# Reshaping an antibody interface with a cyclase/dehydrase

The target is a cyclase/dehydrase from Ectothiorhodospiraceae, possibly one domain of it, and the starting design is an antibody Fv.

Target: MPSISRSELVPYTAVEIYDLVNDVARYPEFIPWCKECEILETSEDTTRARMTFAKGGMEKSFVTANRHQRGKMIDIRLVEGPFQRLEGYWRFRDLGESASKVTLDMEFEFSNRIVAYAFGKVFTQVANTLVDSFARRAREVYGERDVL

Starting design: VH: QVQLTESGPGLVAPSQSLSITCTVSGFSLTDYVVHWVRQPPGKGLEWLVVIGYFGGTAYNSALKSRLSISKDNSKSQVFLKMNSLQTDDTAMYYCARGSPMDYWGQGTTLTVSS VL: DIELTQSPATLSVTPGDSVSLSCRASQSIGNKLHWYQQKSHESPRLLIKYASMSESGIPSRFSGSGSGTDFTLSINSVETEDFGMYFCQQSFGTTLTFGGGTKLEIK

This is the structural model for those sequences.
Amino acid sequence: MPSISRSELVPYTAVEIYDLVNDVARYPEFIPWCKECEILETSEDTTRARMTFAKGGMEKSFVTANRHQRGKMIDIRLVEGPFQRLEGYWRFRDLGESASKVTLDMEFEFSNRIVAYAFGKVFTQVANTLVDSFARRAREVYGERDVL
Amino acid sequence: QVQLTESGPGLVAPSQSLSITCTVSGFSLTDYVVHWVRQPPGKGLEWLVVIGYFGGTAYNSALKSRLSISKDNSKSQVFLKMNSLQTDDTAMYYCARGSPMDYWGQGTTLTVSS
Amino acid sequence: DIELTQSPATLSVTPGDSVSLSCRASQSIGNKLHWYQQKSHESPRLLIKYASMSESGIPSRFSGSGSGTDFTLSINSVETEDFGMYFCQQSFGTTLTFGGGTKLEIK
């Protein structure tokens, strides 16, 4: 059963990274193979979005319903898509005034072996590099910063 | 040193297609997004499309069926295509870097006229 | 699409006056609101990002405030080089949109 657990220290505040992670409409700009994103529904503490990933001839979409608290957490649940299940949890914790610890825990299972072979390879690679993608995006949005 | 420069046909007949190129320097297209924005004479700004670091896109929903964007990272070029041009597509066309857009080209004028 | 309504459409002032420009969104957009200046015959220039963050190199007399639906660009002590058009732009939605603009002109 595939799972990801990744933590990184970044020279950006918890709110700064949270705001990038929660801004799912911008994912096509910087997330590998993210072709499109559509916001279906949103409120103060929830976001429902459709994501489309494409690489070569493979194109697949899925819908998540996220619950979130600014600067603290994002809980990711599958609504529909080529998964048997998908669950994710982002945590953000300030380390002093100018840095934070960002943690991603994710568990997922694809619907079948054909999906796992094609879409699953793309999705797993994206999931493993998510924290790096947000760190790179933070440099564009907030500017380069030195830690320590 | 960051520079964006648009080039296009200037004048195009109705029902034809637009192809315009944004050539960039001073940054890599693998590090920054590029947008296209247009401005009809005497009017406001209209966002058209963005292309991301790795080629992902988002389109103006009203124009999506007529728009196409691509890029060549090695040539530092971004390409906009727009099909089925009409006279109300007459505008200044800008390319711009980043989210939000921190550097803009000087723009290229497109006139759609018979 | 998220509609942005800027007011007033035109603002006539004397250099040295302090002014406020309004931008209202048709739905809550958090802090995803950005301000641009466009002088006659020039490309737009980014002033304020994410409602209140000044872009590098922008004079301190420019400041932004607001969140949700109501946003304000403030210019303390307008200078002669400040006359021109001002646009707000949202990045909350998948489709980005600009406001209709406010013209800042000399009285």

All structures here are computed, and every verdict on binding comes from a predicted interface, not a measurement. Antibody residues carry H: or L: for the heavy or light chain, target residues have no prefix, and numbering is sequential along each chain.

The Fv sits across two stretches of the target, one around Glu29 and the other around Glu140. In CDR-H2, H:Tyr53 spans both, pairing its backbone with that of Glu29 and lying against Phe30, Arg136 and Glu140, while H:Phe54 covers Phe30 and Pro32. In CDR-H1, H:Tyr32 meets Glu140 and H:Val33 meets Glu29. The light chain rests L:Lys32 on Asp23, L:Tyr50 on Val141 and L:Met53 on Tyr142, and its CDR-L3 backbone hydrogen-bonds to Arg26.

Each candidate is built on, and compared with, the parent sequence, meaning the best design so far.

## 1. L:Y50F and L:S91D

Predicted affinity for the L:Y50F, L:S91D variant goes up. Without its hydroxyl, the CDR-L2 ring keeps Val141 and also packs against Tyr142. L:Ser91 only grazes Asp23 and Arg26, whereas L:Asp91 makes a backbone hydrogen bond to Arg26, and L:Lys32 now forms a salt bridge with Asp23. A less polar ring and an acid near arginine could both help, but their effects are not separated. Both changes carry forward.

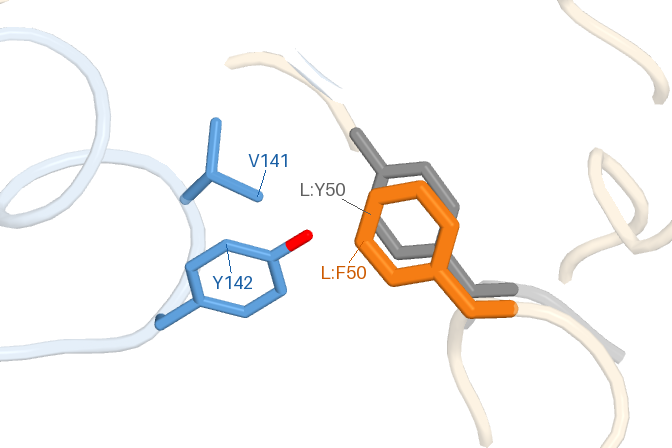
L:Y50F beside Val141 and Tyr142, with the old side chain gray, the new one orange and target residues blue. In every panel, a dashed line is a polar contact in that particular model; the text goes by what most predictions agree on, which may be fewer bonds.

## 2. H:D31N and L:D91R

The modelled interaction made by the H:D31N, L:D91R variant loses much strength against the parent sequence. In CDR-H1, asparagine reduces the salt bridge with Arg136 to a hydrogen bond. L:Arg91 keeps the backbone bond to Arg26 but brings positive charge close to both Arg26 and Arg137, and the bridge from L:Lys32 to Asp23 disappears. Both changes probably spoil the charge match, and neither is kept.

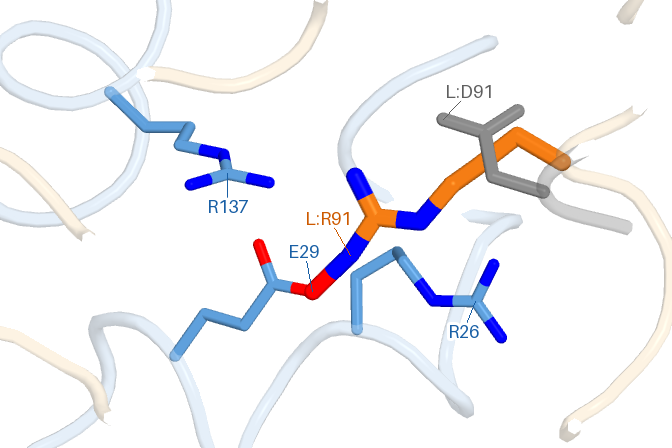
L:D91R with the target's Arg26, Glu29 and Arg137.

## 3. H:V33R, H:Y53W and L:K32Y

With H:V33R, H:Y53W and L:K32Y, expected affinity is severely compromised. In the parent sequence, H:Val33 and H:Tyr53 each engage Glu29 and Glu140, while L:Lys32 pairs with Asp23. The variant cannot be placed reliably, so its contacts are unknown. Crowding by the larger heavy-chain residues and loss of the lysine's charge are both plausible causes. The parent sequence stays.

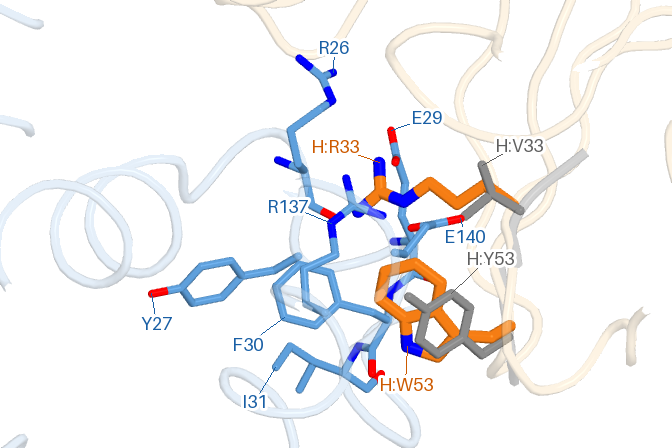
H:Y53W and H:V33R laid onto the parent pose, near Glu29, Phe30, Arg137 and Glu140.

## 4. H:V33A and L:D91S

In the H:V33A, L:D91S variant, binding is predicted to be far weaker than in the parent sequence. Alanine trims the side chain that rests on Glu29, and serine removes the acid beside Arg26. No dependable pose emerges to show which loss matters more, and both changes are dropped.

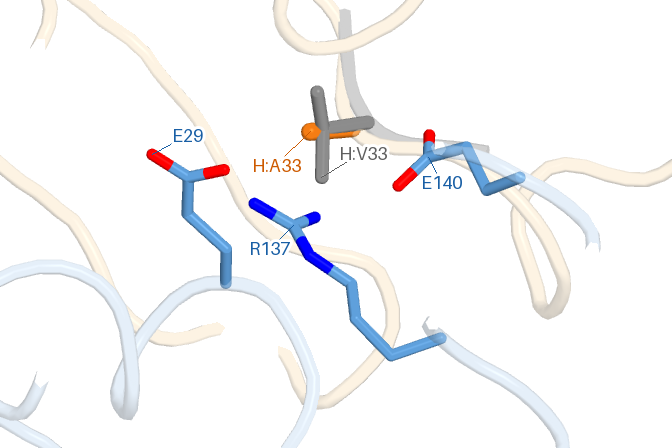
H:V33A laid onto the parent pose, with Glu29, Arg137 and Glu140.

## 5. H:F54Y, H:G55D and H:A58R

Computed affinity for the H:F54Y, H:G55D, H:A58R variant rises. All three lie in CDR-H2. H:Tyr54 retains Phe30 and Pro32, adds Ile31 and hydrogen-bonds to Arg136. Where alanine has no lasting contact, H:Arg58 reaches Glu29 for a salt bridge, although it also lies against the like-charged Arg26. H:Asp55, like the glycine before it, holds nothing steadily.

Elsewhere, L:Asp91 gains a salt bridge with Arg26 and H:Pro100 settles on Val141, while H:Val50 loses its packing on Glu29 and H:Ser99 its hydrogen bond there. The tyrosine and arginine look the likeliest contributors, but the gain belongs to the set, and all three carry forward.

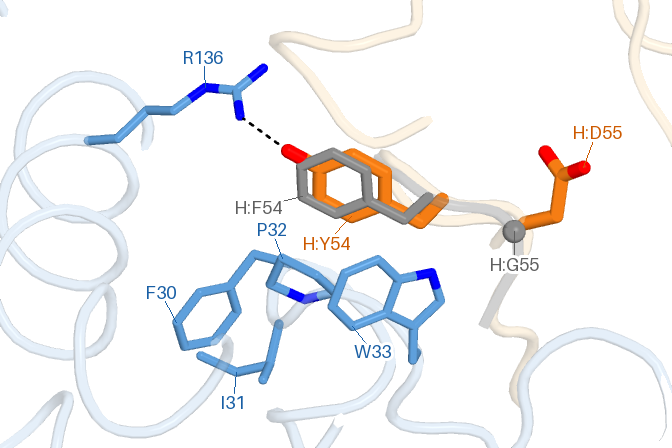
H:F54Y and H:G55D with Phe30, Ile31, Pro32, Trp33 and Arg136.

## 6. H:Y32F

The predicted interaction made by the H:Y32F variant keeps about the strength of the parent sequence. Phenylalanine lies against Glu140 as tyrosine does, and H:Val50 regains Glu29. The hydroxyl therefore seems dispensable, but with no clear gain the parent sequence retains tyrosine.

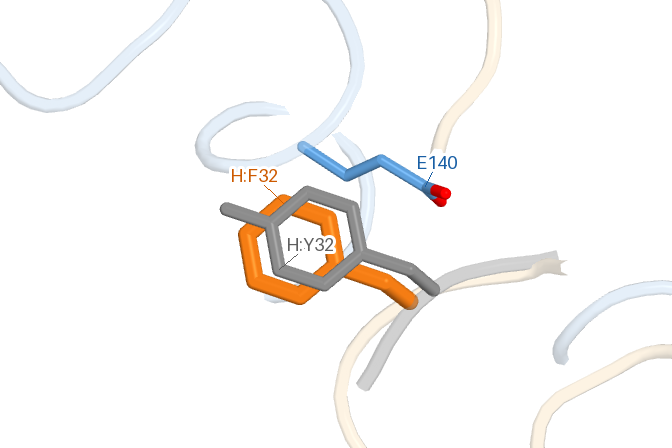
H:Y32F beside the target's Glu140.

## 7. H:Y32Q, H:V33Y and H:S99N

For H:Y32Q, H:V33Y and H:S99N together, modelled affinity is badly compromised. H:Gln32 lets go of Glu140. H:Tyr33 replaces valine's packing on Glu140 with packing on Glu29 and Arg137, and hydrogen-bonds to Arg137 and Glu140. In CDR-H3, H:Asn99 bonds to Glu29, which serine only brushes.

Meanwhile H:Tyr54 loses its bond to Arg136 and H:Pro100 leaves Val141. The new hydrogen bonds may come at the cost of a better overall fit, and the changes are discarded.

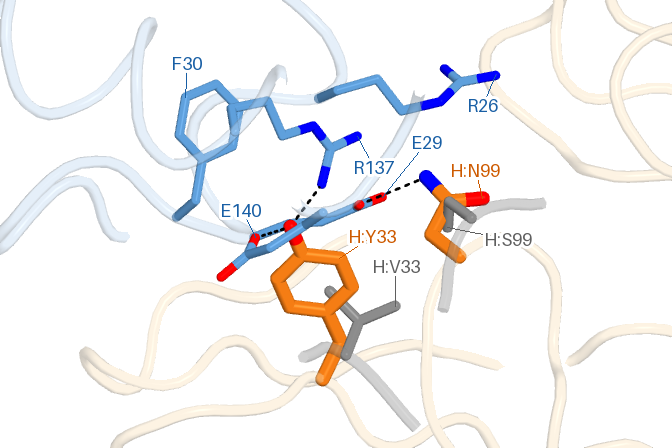
H:V33Y and H:S99N among Arg26, Glu29, Phe30, Arg137 and Glu140.

## 8. H:T30Y, H:V33R and H:Y53M

In the H:T30Y, H:V33R, H:Y53M variant, the computed hold on the target is much weaker than in the parent sequence. H:Tyr30 loses threonine's backbone bond to Arg136. H:Met53 keeps Glu29 and Phe30 but gives up the tyrosine's contacts with Arg136 and Glu140. H:Arg33 forms salt bridges with Glu29 and Glu140, yet sits close to Arg137.

Packing by H:Tyr32, H:Pro100 and L:Phe50 also suffers. The new ion pairs apparently cannot repay these losses, and nothing carries forward.

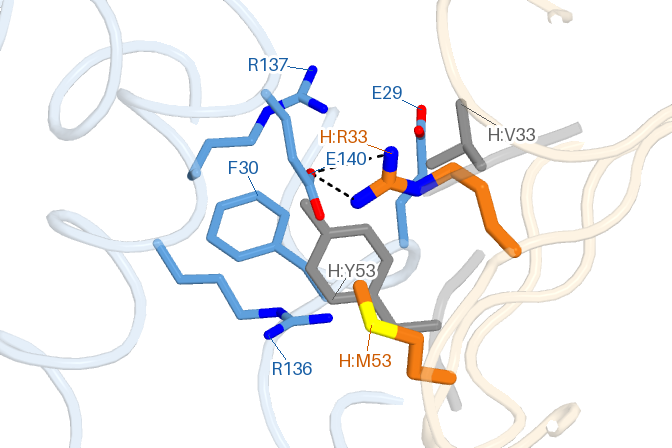
H:Y53M and H:V33R with Glu29, Phe30, Arg136, Arg137 and Glu140.

## 9. H:G56E

Predicted affinity for the H:G56E variant goes up. Glycine at this CDR-H2 position scarcely reaches Pro28, whereas glutamate lies against both Pro28 and Lys35. The added surface probably explains the gain, and an acid near lysine may help, although no salt bridge appears. L:Lys32 now sits near the like-charged Arg26 without cancelling the benefit. The change joins the parent sequence.

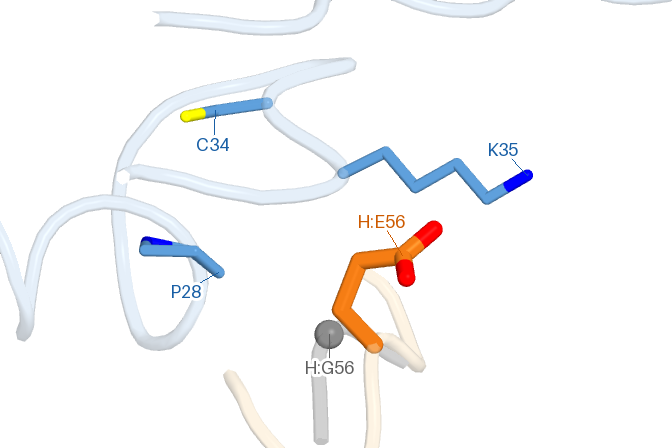
H:G56E beside Pro28, Cys34 and Lys35.

## 10. H:S99D

The interaction made by the H:S99D variant is predicted to lose a great deal of strength against the parent sequence. There, H:Ser99 makes a backbone hydrogen bond to Glu140 and lies near Glu29. The variant has no trustworthy pose, but a carboxylate so near these glutamates may well be repelled, even with Arg137 nearby. Serine stays.

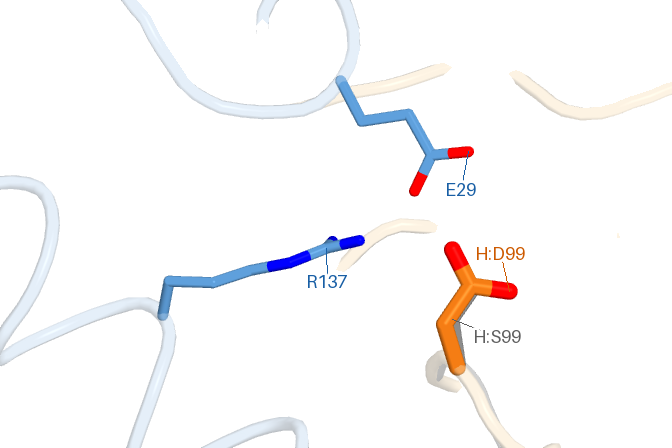
H:S99D laid onto the parent pose, with Glu29 and Arg137.

## 11. L:D91K

With L:D91K, expected affinity is severely compromised. L:Asp91 holds Arg26 through both a backbone hydrogen bond and a salt bridge. The lysine variant cannot be positioned with confidence, but charge reversal would presumably turn attraction into repulsion, in line with the arginine of candidate 2. Aspartate is retained.

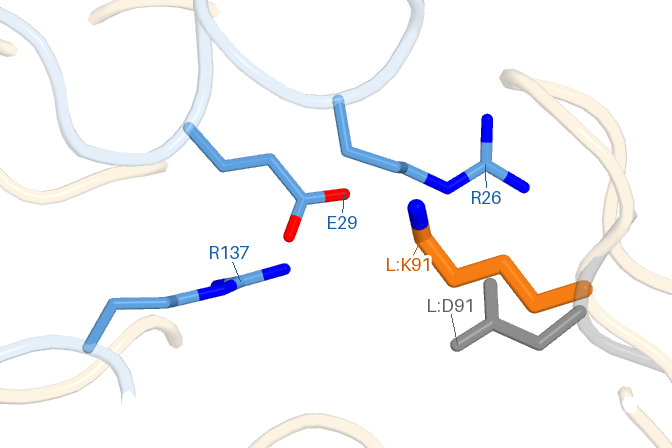
L:D91K laid onto the parent pose, with Arg26, Glu29 and Arg137.

## 12. H:Y54S and H:E56G

In the H:Y54S, H:E56G variant, modelled binding is far weaker than in the parent sequence. H:Ser54 keeps only Pro32, losing Phe30, Ile31 and the bond to Arg136. H:Gly56 makes a backbone hydrogen bond with Pro28 but forfeits the packing on Pro28 and Lys35. CDR-H2 seems to need this side-chain surface, though the serine's share is uncertain because an earlier gain is also undone. Neither change is kept.

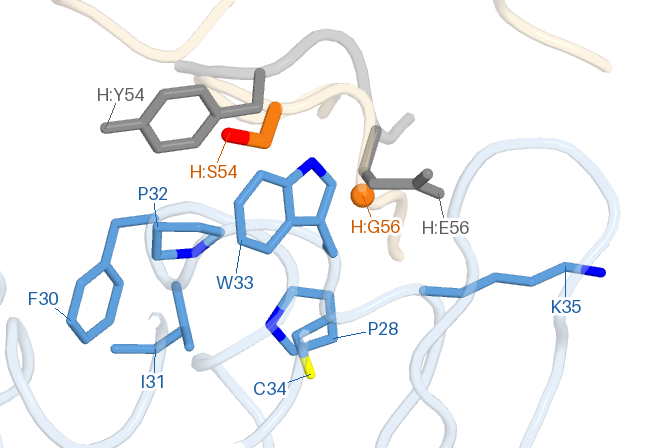
H:Y54S and H:E56G along Pro28, Phe30, Ile31, Pro32 and Lys35.

## 13. H:G98D

Computed affinity for the H:G98D variant falls sharply. This CDR-H3 glycine only skims Glu140, and the variant has no reliable pose, so contacts do not explain the drop. Aspartate might repel Glu140, or the loop might need glycine's small size and flexibility. The parent sequence is unchanged.

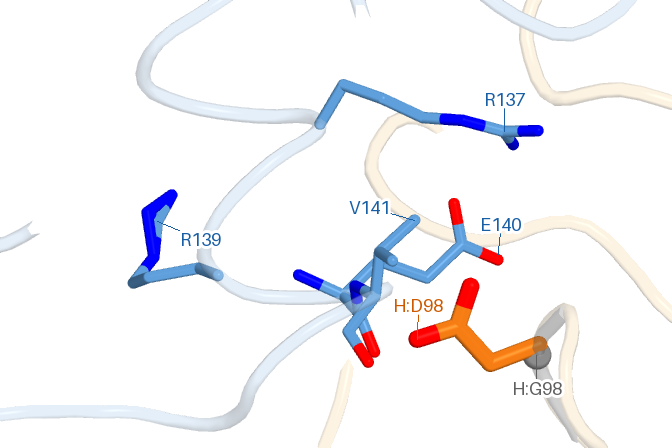
H:G98D laid onto the parent pose, with Arg137, Arg139, Glu140 and Val141.

## 14. H:V33A, H:E56G and L:F50Y

The modelled interaction made by the H:V33A, H:E56G, L:F50Y variant loses much strength against the parent sequence. H:Ala33 hardly reaches Glu29 and Glu140, both of which valine packs against, and H:Gly56 merely grazes Pro28, Cys34 and Lys35. L:Tyr50 still covers Val141 and Tyr142, although L:Lys49 loses its bond to the Tyr142 backbone. Thinner heavy-chain packing is a likely cause, and all three changes are dropped.

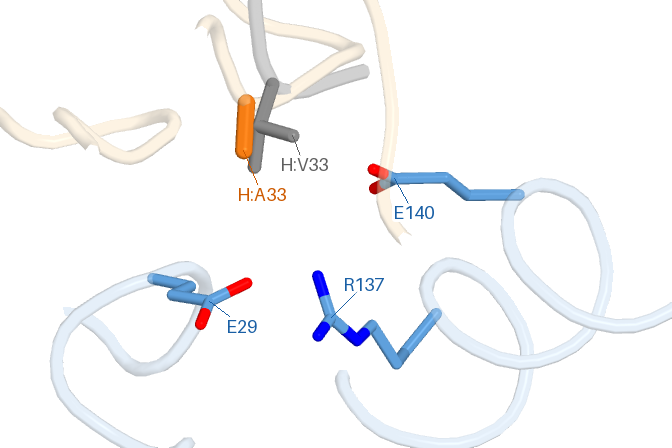
H:V33A with Glu29, Arg137 and Glu140.

## 15. H:Y32E and H:D102S

For H:Y32E with H:D102S, predicted affinity is compromised. H:Glu32 still touches Glu140, but now sets acid against acid, and H:Val33 loses its backbone bond to that residue. In CDR-H3, neither H:Asp102 nor its replacement has a lasting target contact. Repulsion at Glu140 is the simpler reading, though an indirect effect of the serine is possible. The parent sequence stays.

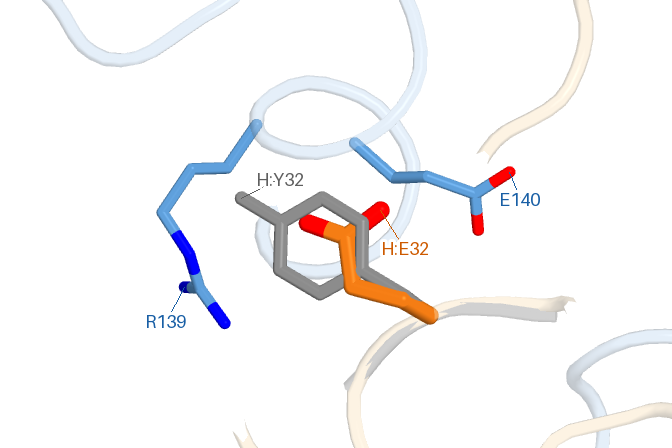
H:Y32E beside Arg139 and Glu140.

## 16. H:Y54K

In the H:Y54K variant, binding is expected to be far weaker than in the parent sequence. Tyrosine covers Phe30, Ile31 and Pro32 and bonds to Arg136. Lysine yields no convincing pose, but it would offer that nonpolar patch no ring and would bring positive charge toward the arginine. Tyrosine is retained.

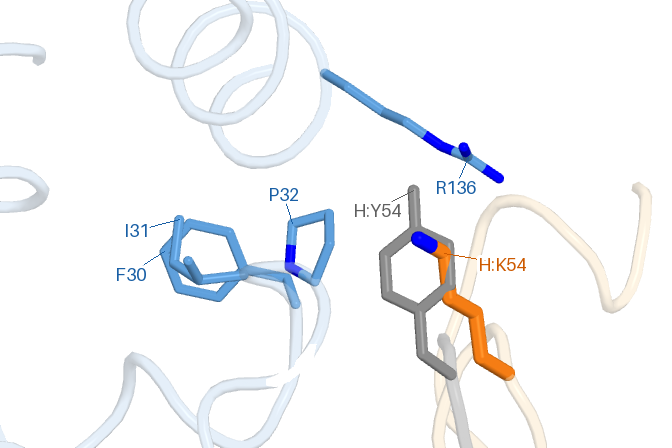
H:Y54K laid onto the parent pose, with Phe30, Ile31, Pro32 and Arg136.

## 17. H:Y53I, H:R58G and L:F50Y

Predicted affinity for the H:Y53I, H:R58G, L:F50Y variant goes down steeply. The changes remove the ring spanning Phe30, Arg136 and Glu140, take away the arginine paired with Glu29, and restore a hydroxyl near Val141 and Tyr142. The placement is too uncertain to read new contacts or apportion the loss, and none is kept.

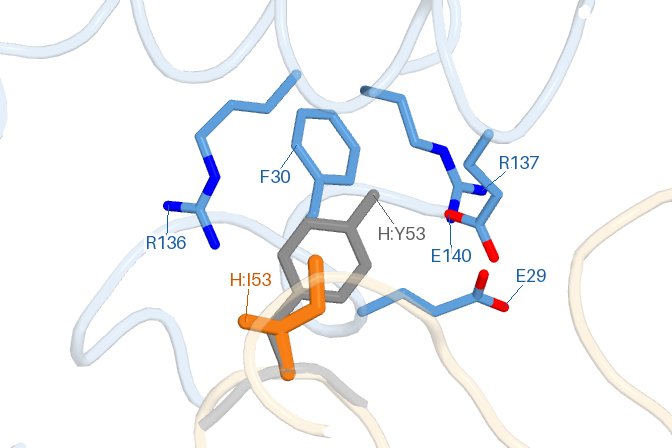
H:Y53I laid onto the parent pose, with Glu29, Phe30, Arg136, Arg137 and Glu140.

## The final design and what the target wants

The best design is candidate 9, which carries L:Y50F, L:S91D, H:F54Y, H:G55D, H:A58R and H:G56E. Its interface is confidently modelled, and its predicted binding is far better than that of the starting design.

Final design: VH: QVQLTESGPGLVAPSQSLSITCTVSGFSLTDYVVHWVRQPPGKGLEWLVVIGYYDETRYNSALKSRLSISKDNSKSQVFLKMNSLQTDDTAMYYCARGSPMDYWGQGTTLTVSS VL: DIELTQSPATLSVTPGDSVSLSCRASQSIGNKLHWYQQKSHESPRLLIKFASMSESGIPSRFSGSGSGTDFTLSINSVETEDFGMYFCQQDFGTTLTFGGGTKLEIK

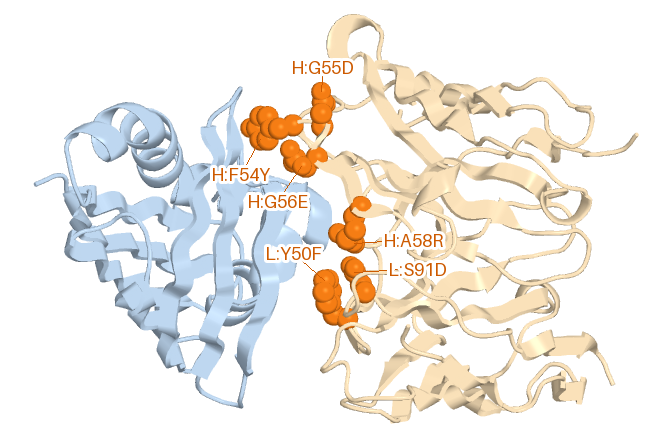
The whole final complex, with the target pale blue, the binder pale orange and side chains that differ from the start as orange spheres.

The predictions favor aromatic packing surrounded by matched charges. H:Tyr53 links the Glu29 and Glu140 stretches, and H:Tyr54 covers the loop from Phe30 to Pro32 while bonding to Arg136. L:Phe50 lies on Val141 and Tyr142, and phenylalanine serves about as well as H:Tyr32 against Glu140. Compact H:Val33 appears to suit the space by Glu29 and Glu140, although its larger and smaller replacements all come with other changes.

Around this core, the models prefer an acid facing Arg26, as L:Asp91 provides, and the reach of H:Glu56 toward Pro28 and Lys35. They also retain salt bridges from H:Asp31 to Arg136, H:Arg58 to Glu29 and L:Lys32 to Asp23, none tested alone.

The predictions argue against a positive charge in place of L:Asp91 or H:Tyr54, against acids in place of H:Gly98, H:Ser99 and probably H:Tyr32, and against stripping the CDR-H2 rings. Extra hydrogen bonds or salt bridges do not appear to pay when the surrounding packing is lost.